# Editing a minibinder against a DUF3168 domain-containing protein

The target was a DUF3168 domain-containing protein from Paraburkholderia.

Target sequence: MANSINAIVRVALDPLVDDRVFPGAAPPNTPTPYIAYQRVGGADSDTLDGISTTRNARMQVAVWSTSCEASTVLMDQAMAALCGDAIKGKPIGEPVDAYEEATKLYGSRLDISIWYST

Starting binder sequence: SREEERRREYRRARTAARLARELPPELSRRLLAIAMDQFRRFLEETGDEDEEAERIFREFREILEAL

In silico complex, binder last:
Amino acid sequence: MANSINAIVRVALDPLVDDRVFPGAAPPNTPTPYIAYQRVGGADSDTLDGISTTRNARMQVAVWSTSCEASTVLMDQAMAALCGDAIKGKPIGEPVDAYEEATKLYGSRLDISIWYST
Amino acid sequence: SREEERRREYRRARTAARLARELPPELSRRLLAIAMDQFRRFLEETGDEDEEAERIFREFREILEAL
């Protein structure tokens, strides 16, 4: 059960950043651009028939680049990849800008809701 | 470089096939759809189909047919 939806998220995002997609956080000194993802929750799914394989993942996606403009473009590309027909993710709100002083990088974060069956 | 991009694309496709074998059927089908589309677009843009690319597509189909 573990990380099955994570694999799909990573595969969808890999081409955007030359495979620099990481669970949780990127290693130190990772070249930009890169993307981090983390499952931060999910909606409950109940069924009256007592059998449910439907799961929800609330996936937090953070993209990082050398400028605010570049991170905004990268987040748009990530949304296109995760919210398209194959994954059908639904954005939760709007992307939030970020700046990390230690690395001098500009980021964008967005939670995306993804339904899947096990 | 283009050769580095090519190696990365082939590796990515092979990794996707390996992962698809470990996933539940619904997720495996979705991952394969994504990976096949990514790999096909890459090959169409570069115009280079070789025996390795043919083997990768055959592997994708075999996994998909087994689901």
């Amino acid at each position: 059960m573990a990380n099955s939806i994570n694999a799909i998220v990573r595969v969808a995002l890999d081409p955007l950043v030359d495979d620099r997609v990481f669970p949780g956080a990127a290693p130190p000194n990772t070249p930009t651009p890169y993307i981090a993802y983390q499952r931060v929750g999910g909606a409950d799914s109940d069924t009256l028939d007592g059998i449910s394989t439907t799961r929800n993942a609330r996936m937090q996606v953070a993209v990082w680049s050398t400028s605010c403009e570049a991170s905004t473009v990268l987040m748009d590309q990530a949304m296109a990849a995760l919210c398209g027909d194959a994954i059908k993710g639904k954005p939760i709100g709007e992307p939030v800008d970020a700046y990390e002083e230690a690395t001098k990088l500009y980021g964008s974060r967005l939670d995306i809701s993804i339904w899947y069956s096990t | 470089s283009r050769e580095e991009e090519r190696r990365r694309e082939y590796r990515r496709a092979r990794t996707a096939a390996r992962l698809a074998r470990e996933l539940p059927p619904e997720l495996s089908r979705r991952l394969l759809a994504i990976a096949m589309d990514q790999f096909r677009r890459f090959l169409e843009e570069t115009g280079d189909e070789d025996e390795e690319a043919e083997r990768i597509f055959r592997e994708f189909r075999e996994i998909l047919e087994a689901l």

All structures and outcomes here were computed, not measured by experiment.

## 1. E26G

Binder E26, early in helix 2, lay against target S117 and hydrogen-bonded to its backbone. Of the starting design and the E26G variant, the better predicted binder was the starting design, by far.

The variant had no reliable bound pose. Glycine removes the side chain and tends to loosen helices, and either effect could have contributed.

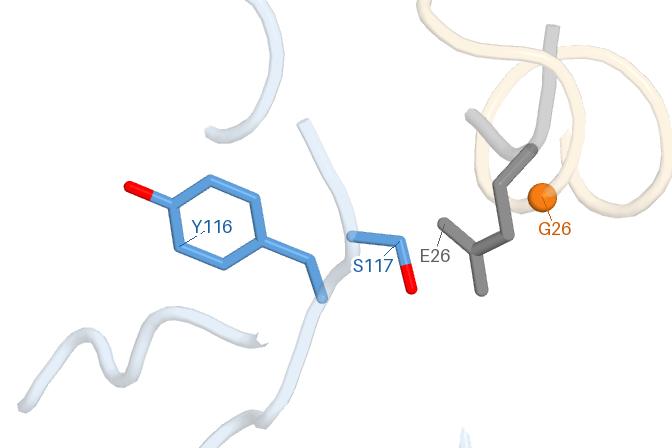
E26G beside target Y116 and S117, with the old side chain in gray, the new residue in orange and target residues in blue. Each close-up shows one of several predicted models, with close polar atoms joined by dashes; a bond that most other predictions lack is treated as absent in the text.

## 2. L27Y

Binder L27, in helix 2, nestled against target S4, I8 and Y116. L27Y yielded a binder predicted to grip the target far less firmly than the starting design.

No dependable complex emerged. The space among these target residues may have been too tight for a rigid ring with a polar tip.

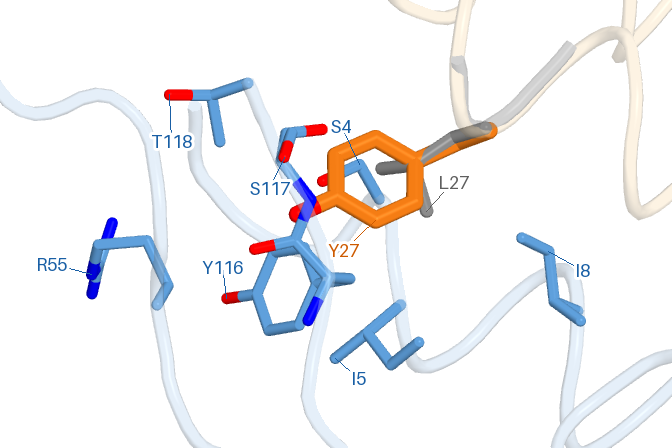
L27Y laid onto the earlier design's pose, near target S4, I8 and Y116.

## 3. R12H

Binder R12, in helix 1, touched target D14 and P15 and formed a salt bridge with D19. Incorporating R12H left predicted affinity about the same, and arginine was retained.

Histidine kept the D14 and P15 contacts and lost the salt bridge, but it also touched target V11 and hydrogen-bonded to its backbone. The gains plausibly offset the loss.

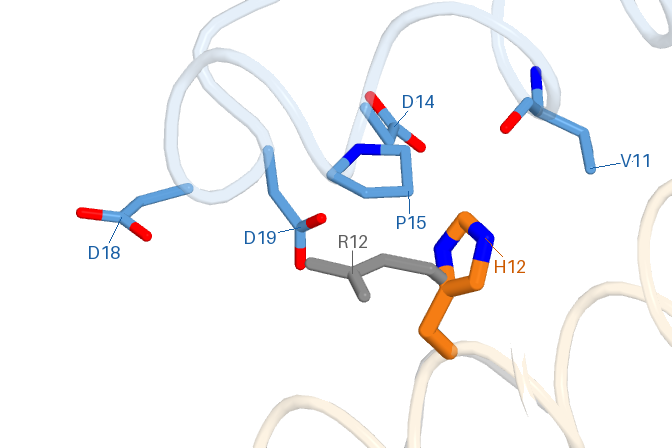
R12H with target V11, D14, P15 and D19.

## 4. R30M

Binder R30, in helix 2, hydrogen-bonded to the backbone of target A86, I87 and W115. On this prediction, R30M made binding much stronger, and the variant became the best design so far.

Methionine settled against target I8 and I87. Binder Q38 gained a hydrogen bond to the target A12 backbone, while binder E26 lost its bond to S117. A flexible, nonpolar chain probably suited the isoleucines better than a charged group that is costly to remove from water.

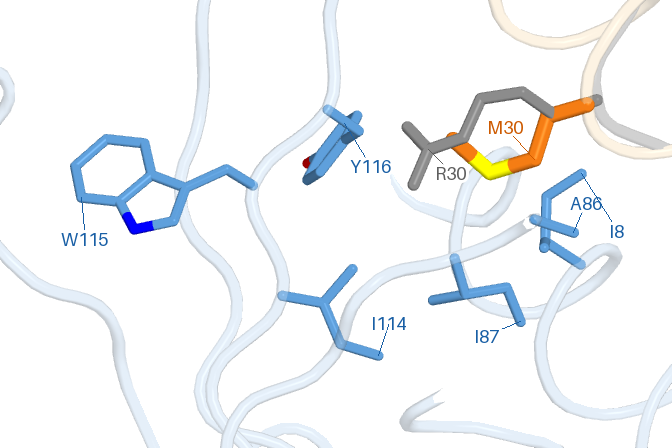
R30M among target I8, A86, I87 and W115.

## 5. L19K, L27P and I34T

Binder L19, in helix 1, grazed target V11. In helix 2, L27 now touched target Y116, and I34 met target A12, A86 and I87. With L19K, L27P and I34T applied, predicted binding went down sharply, and the edits were dropped.

The binder could not be placed reliably. Proline may have disrupted helix 2, and threonine brought polarity to a nonpolar patch, but no edit was isolated.

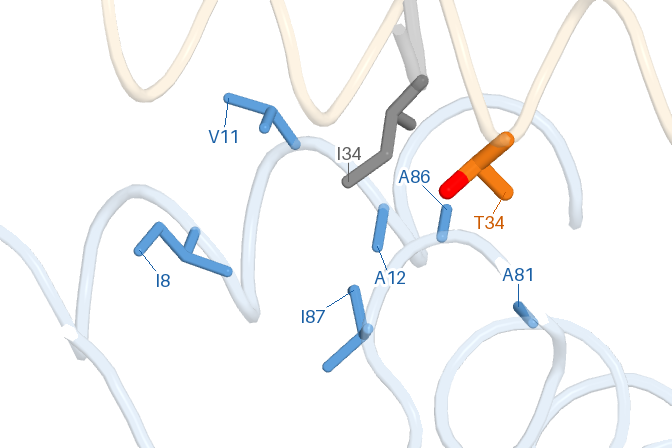
I34T near target A12, A86 and I87.

## 6. L23F, L27E and F42Y

Binder L23, in the loop between the helices, touched target S4, and L27 touched target Y116. Binder F42, in helix 2, had no lasting contact. Between the best design so far and the L23F, L27E, F42Y variant, the prediction strongly favored the former.

The bound arrangement was uncertain. A charge in place of the hydrophobic L27 was a plausible cause, though either aromatic edit could have contributed.

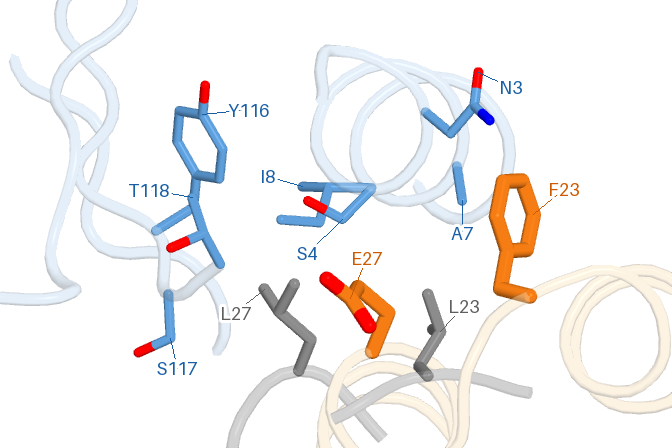
L27E and L23F near target S4, I8 and Y116.

## 7. L19I, P24Y and L31W

Binder L19 brushed target V11, loop residue P24 rested on target T118, and L31 in helix 2 covered target I8 and V11. L19I, P24Y and L31W yielded a binder expected to hold the target far less firmly, so none was kept.

No trustworthy pose was found. Tryptophan might have crowded the target helix, or losing proline might have reshaped the binder's loop.

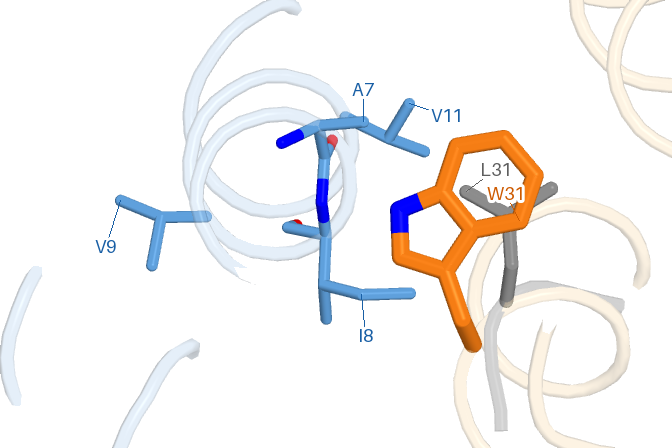
L31W superimposed on the earlier design's pose, facing target A7, I8 and V11.

## 8. R12S, E26L and L27I

Binder R12 engaged target D14, P15 and D19, while binder E26 and L27 touched target S117 and Y116, respectively. Incorporating R12S, E26L and L27I greatly reduced predicted affinity, and the variant was set aside.

Its contacts could not be assigned with confidence. Serine lacks arginine's reach and charge, and isoleucine branches closer to the backbone than leucine, so separate parts of the interface may have suffered together.

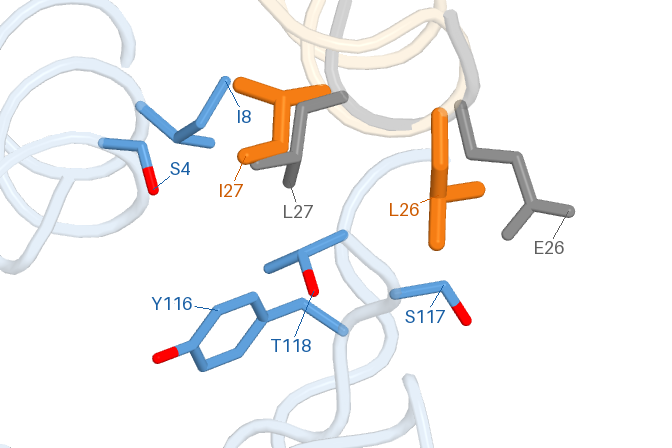
L27I and E26L laid onto the earlier design's pose, beside target Y116, S117 and T118.

## 9. L23A, E26Y and Q38N

Binder L23 touched target S4, and E26 touched target S117. Binder Q38, in helix 2, lay on target P15 and hydrogen-bonded to the backbone of V11 and A12. On this prediction, L23A, E26Y and Q38N made binding much weaker, and they were discarded.

Binder A23 made no stable contact, Y26 still met S117, and N38 kept P15 and the V11 bond but lost the A12 bond. Binder P24, L27 and I34 lost target T118, Y116 and A86, respectively, although L31 gained target A7. These scattered changes suggested that the binder had shifted.

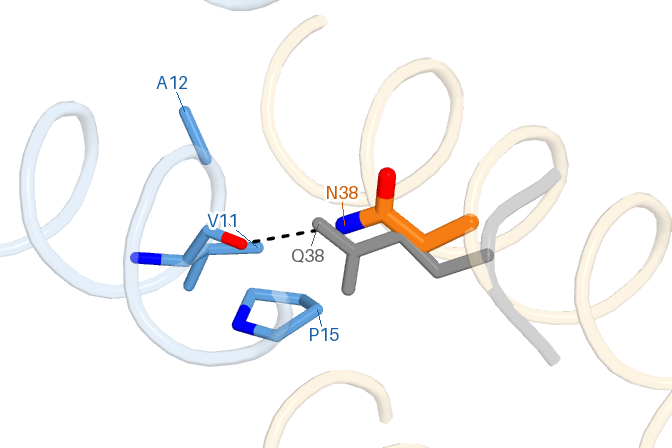
Q38N with target V11, A12 and P15.

## 10. Q38N

Q38N alone shortened the binder amide that reached target P15 and the backbone of V11 and A12. With it applied, predicted binding went down relative to the best design so far, and glutamine stayed.

Asparagine only grazed V11 and P15 and made neither hydrogen bond. Since the amide group was unchanged, the likely problem was reach.

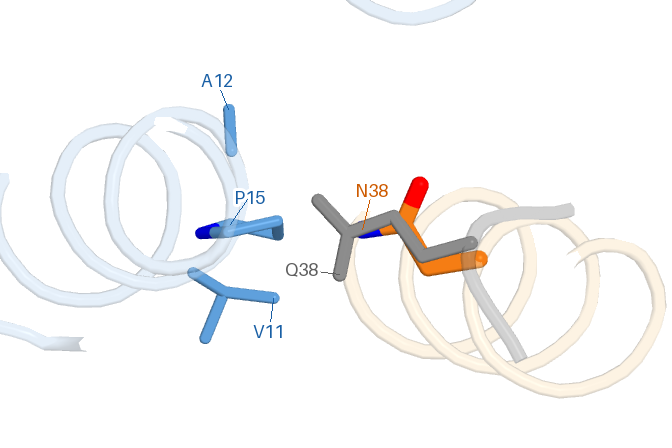
Q38N facing target V11, A12 and P15.

## 11. R8L

Binder R8, in helix 1, lay against target D18 and formed a salt bridge with it. Of the best design so far and the R8L variant, the former was by far the better predicted binder.

The variant gave no credible pose. Leucine cannot pair with aspartate, so the edit probably removed an electrostatic anchor on the target's acidic loop.

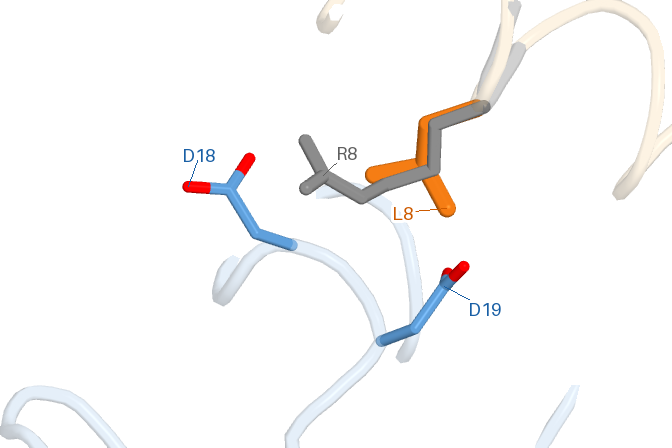
R8L overlaid on the earlier design's pose, near target D18 and D19.

## 12. I34F

Binder I34 sat against target A12, A86 and I87. I34F yielded a binder modelled to grip far less firmly, and it was not kept.

Phenylalanine touched the same residues, and binder M30 gained target Y116. However, binder Q38 lost its backbone hydrogen bonds, and R8 lost its packing against target D18. The larger ring may have propped the surfaces apart.

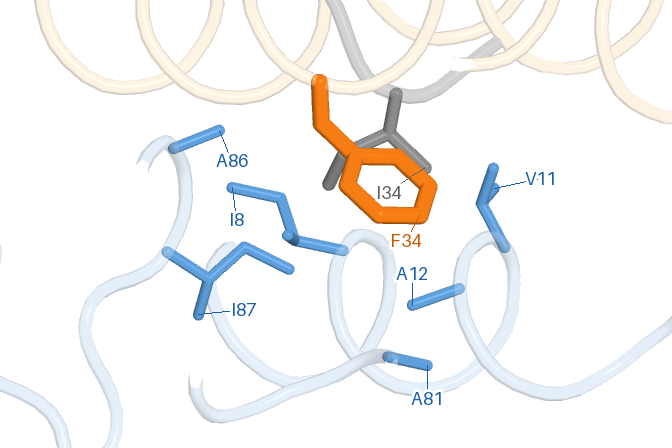
I34F among target V11, A12, A86 and I87.

## 13. I34V

I34V trimmed a carbon from the same binder side chain, which touched target A12, A86 and I87. Incorporating it boosted predicted affinity, and it joined R30M in the best design so far.

Valine kept A12 and I87, while neighboring binder A33 took over the A86 contact. Given the phenylalanine result, a smaller hydrophobic residue probably let helix 2 sit closer.

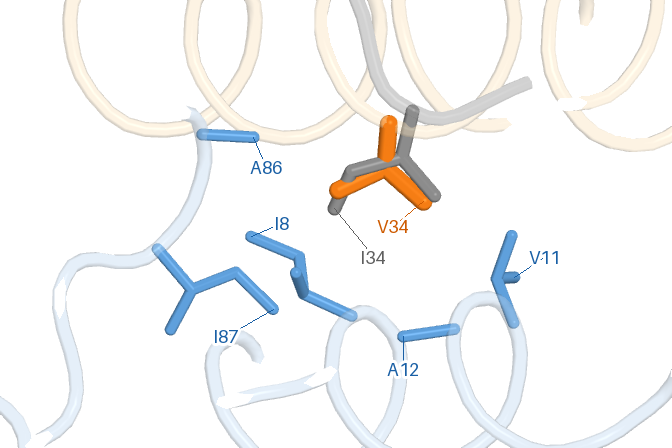
I34V with target A12, A86 and I87.

## 14. A33V

Binder A33, in helix 2, now rested on target A86. On this prediction, A33V made binding weaker, so alanine remained.

Valine also touched A86, so the contacts did not explain the loss. Extra bulk or valine's lower preference for helices could have been responsible.

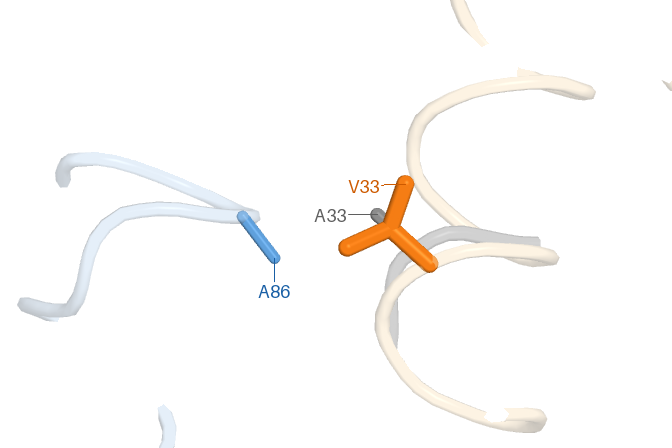
A33V beside target A86.

## 15. R8K, R12E and L31W

Binder R8 paired with target D18, and R12 paired with target D19 while touching D14 and P15. Binder L31 covered target I8 and V11. With R8K, R12E and L31W applied, predicted binding fell steeply, and none was carried forward.

No reliable complex resulted. Glutamate may have been repelled by the target's aspartates. L31W had also appeared in variant 7, which suggested crowding, but it was never tested alone.

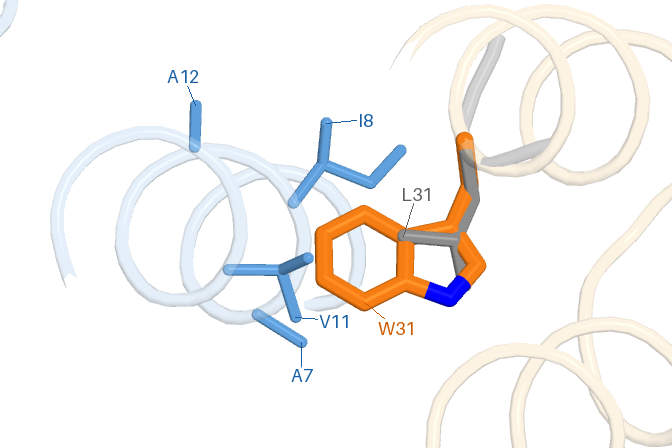
L31W placed on the earlier design's pose, near target I8, V11 and A12.

## 16. Q38N

Q38N was tried again, now alongside I34V, where binder Q38 still touched target P15 and bonded to the V11 and A12 backbone. Of the two designs, the better predicted binder was the one with glutamine, which was kept.

Asparagine retained only the V11 bond, while binder V34 gained contact with V11. The shorter amide again seemed unable to span the site.

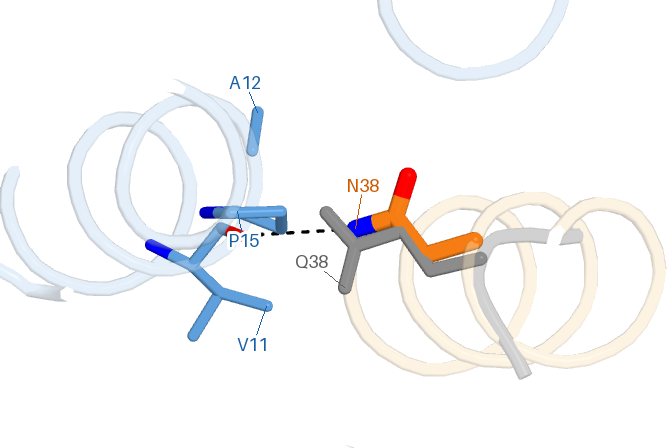
Q38N near target V11, A12 and P15.

## 17. E9A, L19E and L23M

In binder helix 1, E9 had no persistent contact and L19 skimmed target V11. Loop residue L23 now touched target S4 and I8. E9A, L19E and L23M yielded a binder predicted to grip more firmly, and all three entered the best design so far.

Binder E19 formed a salt bridge with target R10, M23 kept leucine's partners, and A9 made no steady contact. The new charge pair was a plausible explanation, but the edits were not tested separately.

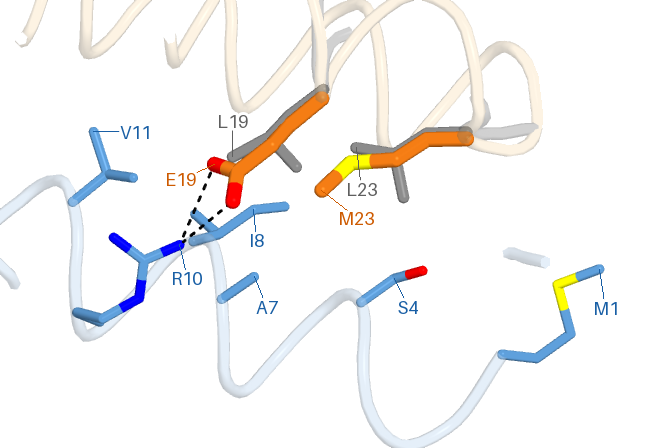
L23M and L19E with target S4, I8, R10 and V11.

## 18. Q38K

Q38K put a charged amine in place of the binder amide that bonded to the target V11 and A12 backbone beside P15. Incorporating it reduced predicted affinity substantially, and it was dropped.

Lysine touched A12 and P15 without either hydrogen bond, and binder M23 lost target I8. Length alone apparently could not replace the amide's geometry.

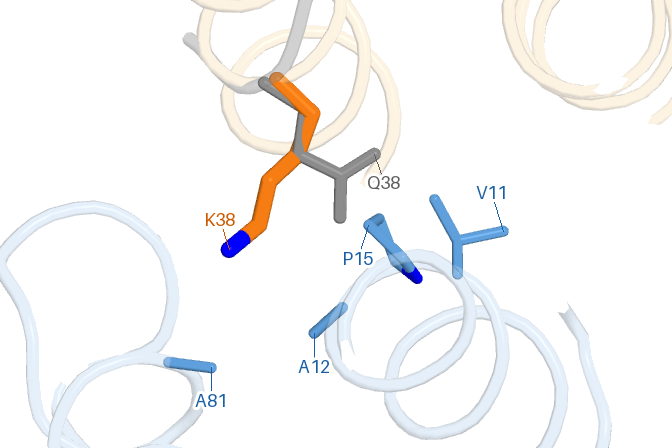
Q38K beside target V11, A12 and P15.

## 19. R8Y, M23H and Q38F

Binder R8 paired with target D18, M23 touched target S4 and I8, and Q38 engaged target V11, A12 and P15. On this prediction, R8Y, M23H and Q38F made binding far weaker, and they were not kept.

Binder Y8 merely brushed target D19, H23 hydrogen-bonded to S4 but lost I8, and F38 kept only P15. Binder L27 gained target S4, while R12 lost target D14. Losing the salt bridge and backbone bonds probably outweighed the gains, though no single edit could be blamed.

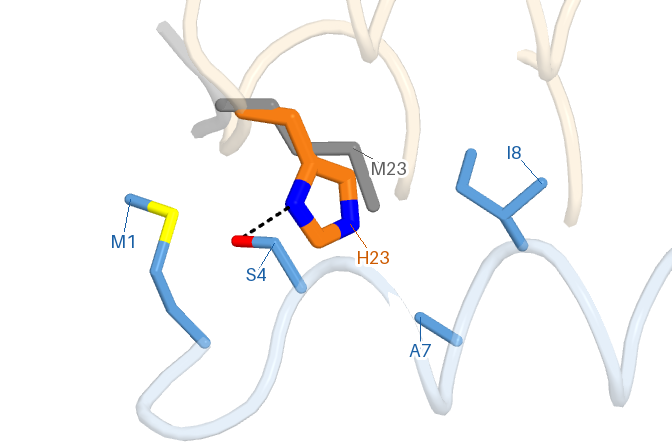
M23H near target M1, S4, A7 and I8.

## The final design and what the predictions favored

The overall best design came from variant 17 and carried E9A, L19E, L23M, R30M and I34V. It was predicted to bind far better than the start, with a confidently modelled interface.

Final binder sequence: SREEERRRAYRRARTAAREAREMPPELSRMLLAVAMDQFRRFLEETGDEDEEAERIFREFREILEAL

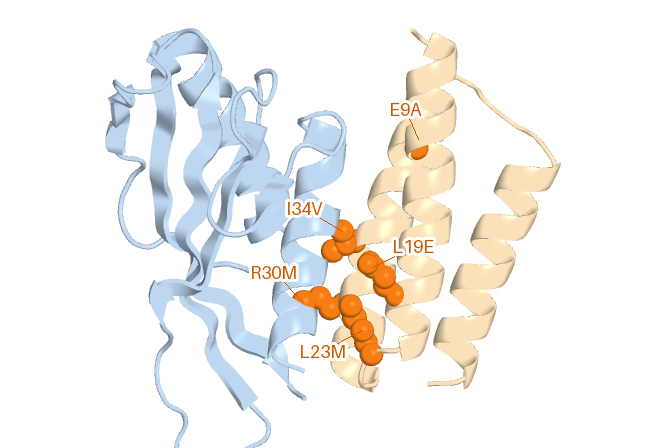
The whole final complex, with the target in pale blue, the binder in pale orange and side chains that differ from the start as orange spheres.

The predictions favored a closely fitted, nonpolar face on binder helix 2, set against target I8, V11, A12, A86, I87 and Y116. This meant methionine over arginine at 30, alanine at 33, compact valine at 34, and leucine retained at 27 and 31. Near the binder's loop, M23 covered target S4 and I8, P24 met target M1 and T118, and E26 lay on target S117.

Around that face, they favored specific polar partners. Binder position 38 needed glutamine's length and amide to reach the target V11 and A12 backbone, and position 8 did best with arginine opposite target D18. Position 12 accepted arginine or histidine. Glutamate at 19, opposite target R10, belonged to a favorable combination, although its own share was unknown.

The predictions disfavored aromatic bulk at binder positions 27 and 34, valine at 33, glycine at 26, leucine at 8, and asparagine or lysine at 38. Tryptophan at 31, proline or glutamate at 27, and glutamate at 12 also looked worth avoiding, though that evidence came only from combined edits.